The starting design is a 67-residue minibinder that lays its second and third helices, plus the loop that follows them, against a Cro/CI family transcriptional regulator from Pseudomonadota.

Target sequence: MELKKYINNLERGGAKRLAETLGVSRSHLSQMASRRCPISPQRCVEIEVATDGCVSRQDLRPHDWSKIWPELTSNKPGSDQTRNHNV

Starting binder: SNYYYVDKLFNRVKRVAKKAKKNPDAEEELMALMYEASIYMSLAMWDRLFEELVKIGVYDDEEEEDD

Computed backbone of the complex, before any changes:
Amino acid sequence: MELKKYINNLERGGAKRLAETLGVSRSHLSQMASRRCPISPQRCVEIEVATDGCVSRQDLRPHDWSKIWPELTSNKPGSDQTRNHNV
Amino acid sequence: SNYYYVDKLFNRVKRVAKKAKKNPDAEEELMALMYEASIYMSLAMWDRLFEELVKIGVYDDEEEEDD
Repeated sequence: MELKKYINNLERGGAKRLAETLGVSRSHLSQMASRRCPISPQRCVEIEVATDGCVSRQDLRPHDWSKIWPELTSNKPGSDQTRNHNV
Repeated sequence: SNYYYVDKLFNRVKRVAKKAKKNPDAEEELMALMYEASIYMSLAMWDRLFEELVKIGVYDDEEEEDD
């Protein structure tokens, strides 16, 4: 699920609480959700965890997630899958 | 260590951000630099860079409710 969609589905105050959980400003969270600001790989993992997997690392970095987490590609023959800490 | 590289990226992103306000070609360079910087910078340094870019005016969130 896209981060912007996830945030739009939160009840009142949910975006503020998510920003507090991540340790970012609401403005920063909004810019990440709008895809105007890249989301660091570490924060991608934190968002995936904070959203219970609803917003994945692949959703957050659609252009280069396979370079950062190559183990998540379907072309990886060596493992079933690994999630977020292979690096 | 990557201190020179990360420090150079920080300053370069700020310079390109200032140019991007007037020059569309710099917007593409800014995004490419920011994607690269986001990989190498610590969260603390990345968040500081974001705050600098907000101050420069790169990130103007007009879509927030409380305008």

Every structure here, and every gain, loss or lack of change, is a computed estimate rather than a measurement.

Binder M31, M34 and Y35 on helix 2 and W46 on helix 3 gather around target P38. Binder S38 rests on target S40 and, like the Y35 backbone, hydrogen-bonds to target R61. On helix 3, L43 meets target Q42 and R43, D47 forms a salt bridge with that arginine, and F50 covers target H28, Q31 and C37. In the binder's loop, Y59 lies against target Q31, R36 and C37 and hydrogen-bonds to the R36 backbone. Each variant is built on and compared with the baseline, meaning the best design so far.

The first variant, W46->F with D60->P, is expected to enhance affinity greatly. The smaller ring keeps target P38 and adds C37. In the loop, where aspartate only grazed target Q31, proline settles against it and makes a backbone hydrogen bond to target S27. Binder E51 also gains a hydrogen bond to target S25. A better ring fit and a stiffer loop could both contribute, and both edits enter the baseline.

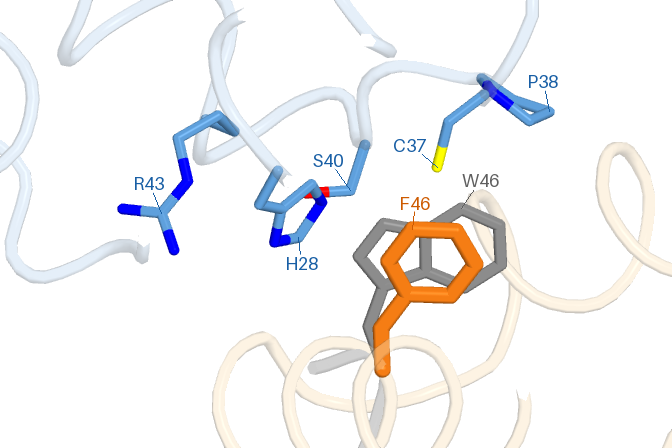
W46->F beside target H28, C37, P38, S40 and R43, with the old side chain gray, the new one orange and target residues blue. Dashes in these pictures mark polar contacts in a single prediction; the text follows the consensus of the predictions, so the two can differ.

L43->I with E62->S is predicted to be harmless but no improvement, so the baseline stays. Isoleucine meets target Q42 and R43 just as leucine does, and loop position 62 remains at the fringe, brushing target S27.

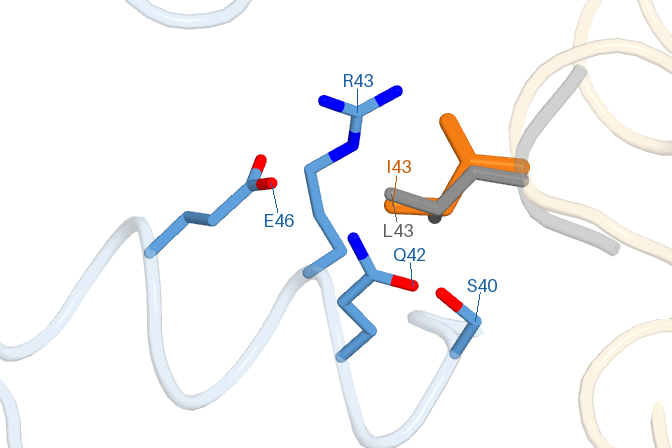
L43->I near target S40, Q42, R43 and E46.

M34->L with F46->Y should leave predicted affinity about where it is. Leucine takes over methionine's contact with target P38. Tyrosine gains a hydrogen bond to the P38 backbone but gives up C37, while binder I39 picks up target P41 and I68, and binder F50 and E51 lose target S27 and S25, respectively. The gains and losses may cancel, and neither edit is kept.

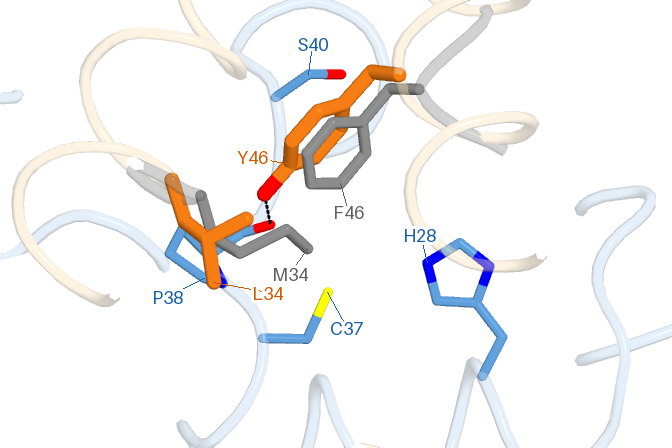
F46->Y and M34->L around target H28, C37, P38 and S40.

Pairing M34->W with E62->N is predicted to be very harmful. Tryptophan reaches target C37 as well as P38, but binder F46 loses C37, and N62 makes no lasting contact. The bulky indole may be competing with F46 for the same patch.

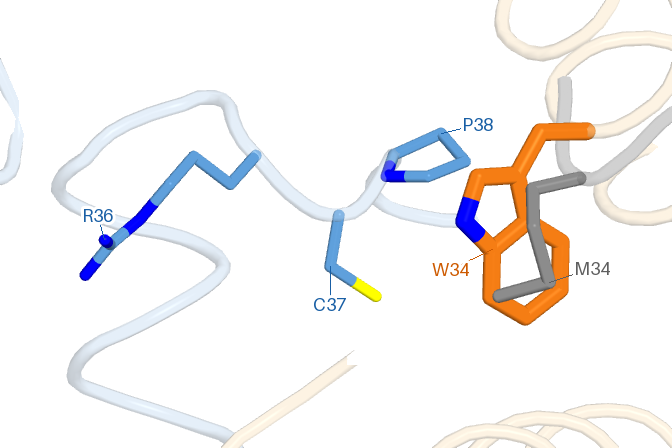
M34->W beside target R36, C37 and P38.

F46->L with F50->L is expected to reduce affinity sharply. In the baseline, these helix 3 rings together cover target S27, H28, Q31, C37 and P38. With two leucines, the binder cannot be placed reliably. This suggests that hydrophobicity alone is insufficient and that at least one broad, flat ring is needed.

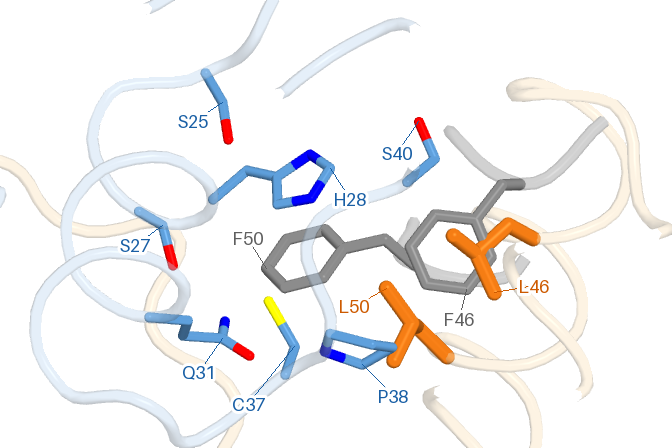
F50->L and F46->L with target S27, H28, Q31, C37 and P38.

A large drop in affinity is expected from L43->Y with D61->L. Tyrosine keeps target Q42 and R43, loop position 61 still only skims target S27, and binder E51 loses its hydrogen bond to target S25. That bond also disappears in a neutral variant, so the contacts do not explain a drop this size.

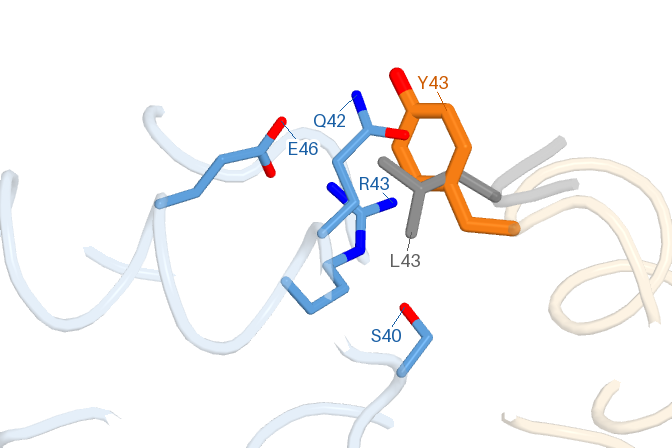
L43->Y among target S40, Q42, R43 and E46.

The combination M34->Y, S38->L and F46->M is predicted to be strongly harmful. Tyrosine spreads onto target C37, while methionine lets go of C37 and P38 and merely grazes target H28. L38 touches target P38 and S40 but lacks serine's hydrogen bond to R61. Losing the ring at 46 is a plausible cause, though it is not isolated.

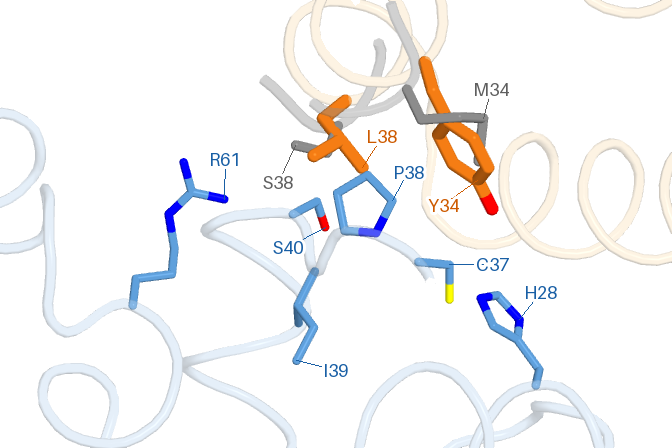
S38->L and M34->Y near target C37, P38, S40 and R61.

S38->D, F46->L and E62->M together are expected to reduce affinity severely. No dependable binding arrangement emerges, so only the old contacts offer clues. The ring on target C37 and P38 is gone, and a carboxylate may be costly to bury where serine sat against target S40, even with R61 nearby.

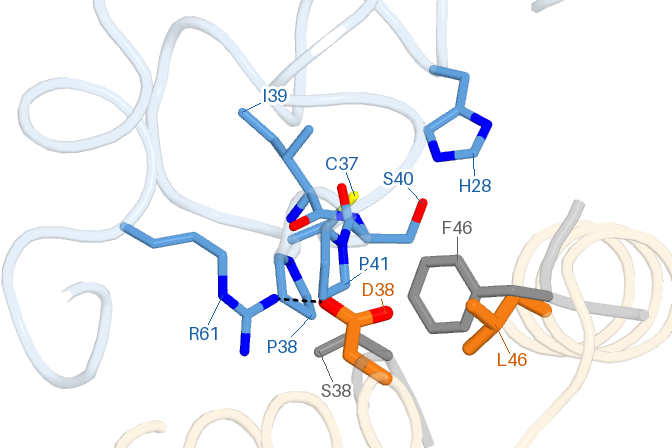
S38->D and F46->L with target C37, P38, S40 and R61.

For F50->N, Y59->Q and E62->L, the predicted effect is very harmful. The aromatics that covered target Q31, C37 and their neighbours become small amides, and the binder's position becomes uncertain. Amides can hydrogen-bond, but they probably cannot replace that much packing surface.

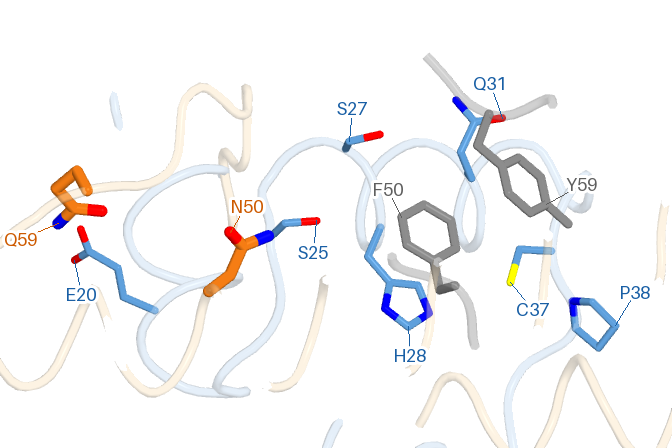
F50->N and Y59->Q laid onto the earlier design's pose, near target S27, H28, Q31 and C37.

E62->D with E65->L is predicted to be helpful. Where glutamate only brushed target R26 and S27, the shorter aspartate hydrogen-bonds to their backbone and rests against R26. Position 65, previously without a stable partner, now lays leucine on target R26, S27 and S30. Binder F46 loses target P38, but anchoring the tail seems to outweigh that, and both edits join the baseline.

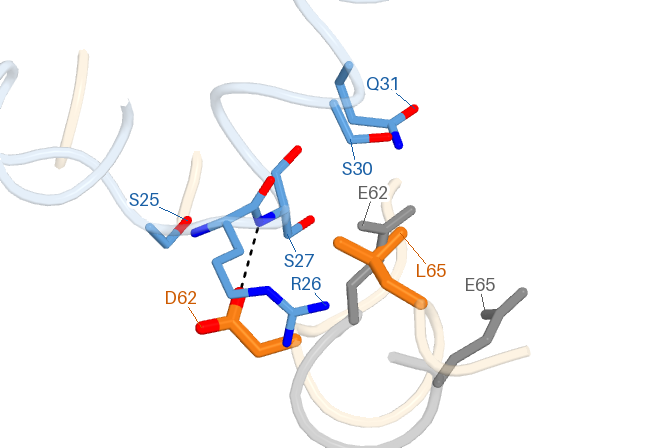
E62->D and E65->L beside target S25, R26, S27, S30 and Q31.

Y35->E, S38->A and D61->S are expected to enhance affinity. On helix 2, glutamate keeps tyrosine's contact with target P38 and adds a salt bridge to target R61, while alanine touches P38 as well as S40. S61 stays marginal. Binder I39 gains target P41, and F46 recovers P38 as M31 leaves it. Charge pairing and a closer helix fit may both help, and all three edits carry forward.

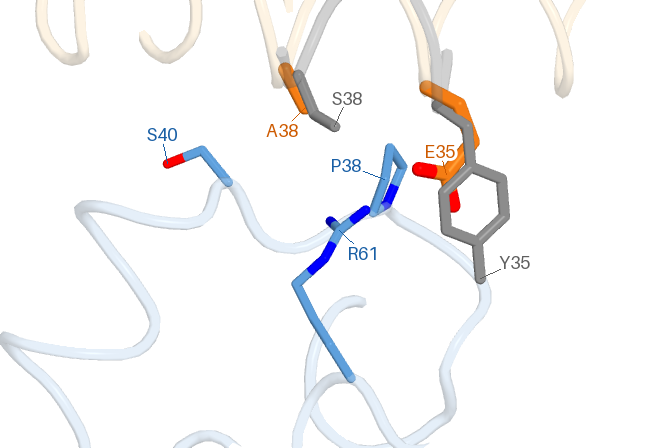
S38->A and Y35->E with target P38, S40 and R61.

Combining I39->F, D62->P and L65->E is predicted to be highly harmful. F39 on helix 2 adds target I68 to its P41 contact, but proline abandons aspartate's backbone bonds to target R26 and S27. E65 trades leucine's packing for hydrogen bonds to target S30 and Q31. These new contacts apparently cannot make up for the tail's former grip.

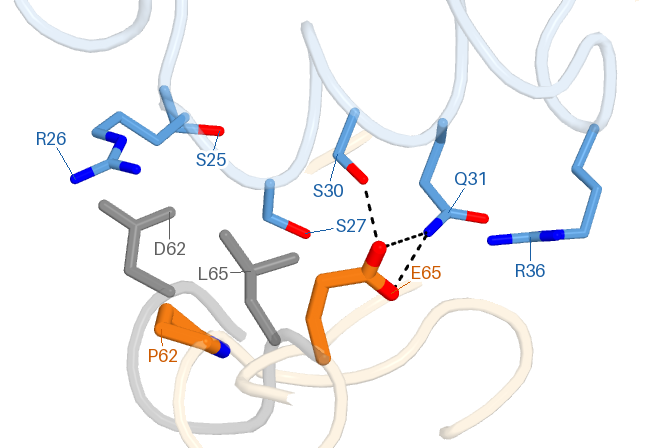
L65->E and D62->P near target R26, S27, S30 and Q31.

With A38->S, D62->N and L65->F, affinity is expected to fall. Serine retains target P38 and S40, though binder I39 loses P41. Asparagine, similar to aspartate in shape but uncharged, holds no steady contact, hinting that the carboxylate matters. Phenylalanine shifts from target R26 and S27 to I7, A15, L29 and S30, so it could also be pulling the tail away.

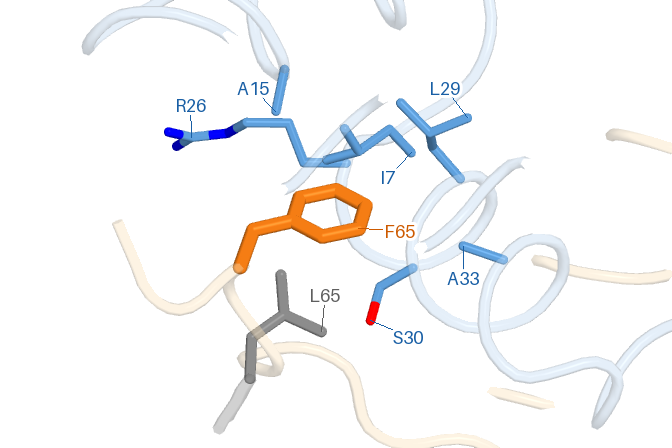
L65->F with the old binder laid onto the new pose, near target I7, A15, L29 and S30.

M34->L, F50->A and P60->S are expected to reduce affinity greatly, and the complex has no trustworthy geometry. Since L34 was tolerated earlier, suspicion falls on removing the ring over target S27, H28, Q31 and C37, loosening the loop beside S27 and Q31, or both.

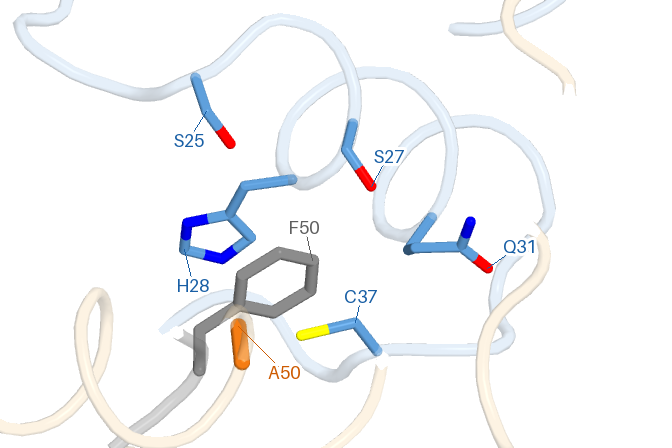
F50->A beside target S25, S27, H28, Q31 and C37.

The variant with A38->V, I39->Q and F46->P is predicted to be very harmful. Valine keeps alanine's contacts, but glutamine leaves target P41, and proline retains only a faint touch on H28 from the ring's former patch. Binder L43 also loses target Q42. Beyond removing an aromatic, proline may distort helix 3.

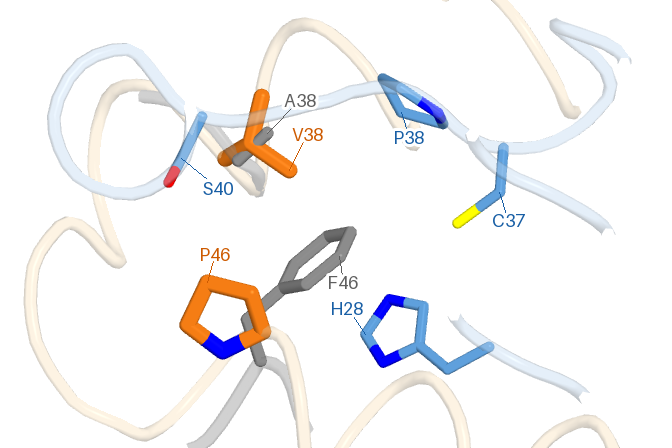
A38->V and F46->P around target H28, C37, P38 and S40.

Y4->E with L43->N comes out as harmless in the prediction, with no clear gain. Position 4 on helix 1 has no stable target contact either way. Asparagine keeps target R43 and exchanges Q42 packing for hydrogen bonds to target S40 and E46, while binder E51 loses target S25. It looks like an even trade, and the baseline stands.

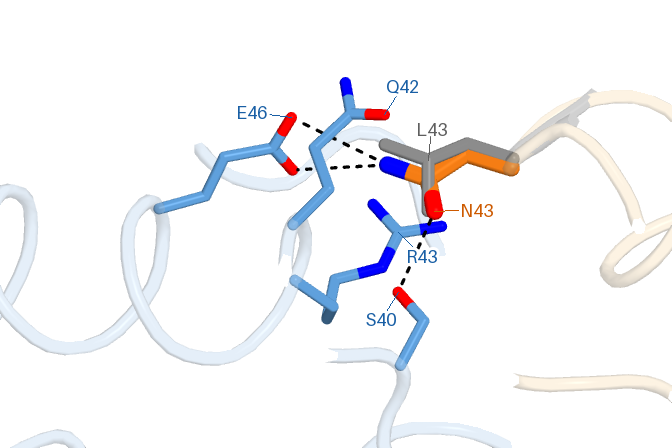
L43->N among target S40, Q42, R43 and E46.

The best design overall carries Y35->E, S38->A, W46->F, D60->P, D61->S, E62->D and E65->L. Its interface is modelled confidently, and it is predicted to bind far better than the start.

Final binder: SNYYYVDKLFNRVKRVAKKAKKNPDAEEELMALMEEAAIYMSLAMFDRLFEELVKIGVYPSDEELDD

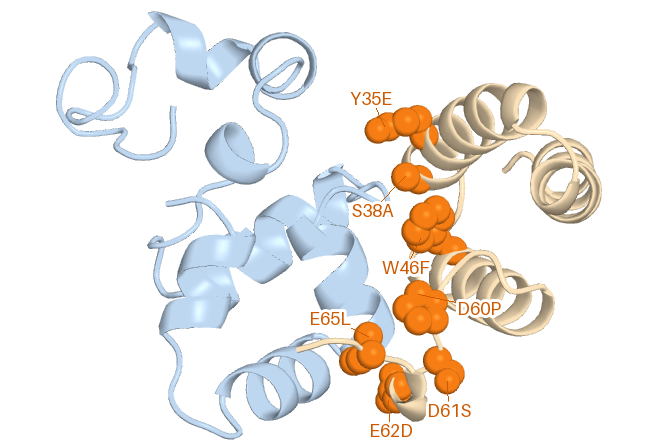
The final complex, with the target pale blue, the binder pale orange and side chains that differ from the start as orange spheres.

For this target, the predictions favor an aromatic core of binder F46, F50 and Y59 over target H28, Q31, C37 and P38, with tyrosine apparently acceptable at 46. Around it, they favor methionine or leucine at 34, glutamate at 35 facing target R61, a small alanine at 38 and isoleucine at 39. Position 43 accepts leucine, isoleucine or asparagine, beside the retained but untested salt bridge from D47 to target R43. In the tail, they favor P60, D62 and L65 gripping the region around target R26 and S27. Because edits came in groups, the cautions are inferences: avoid non-aromatic residues at 46 and 50, large rings at 34 or 43, and tail changes that give up the aspartate's hydrogen bonds to the target backbone.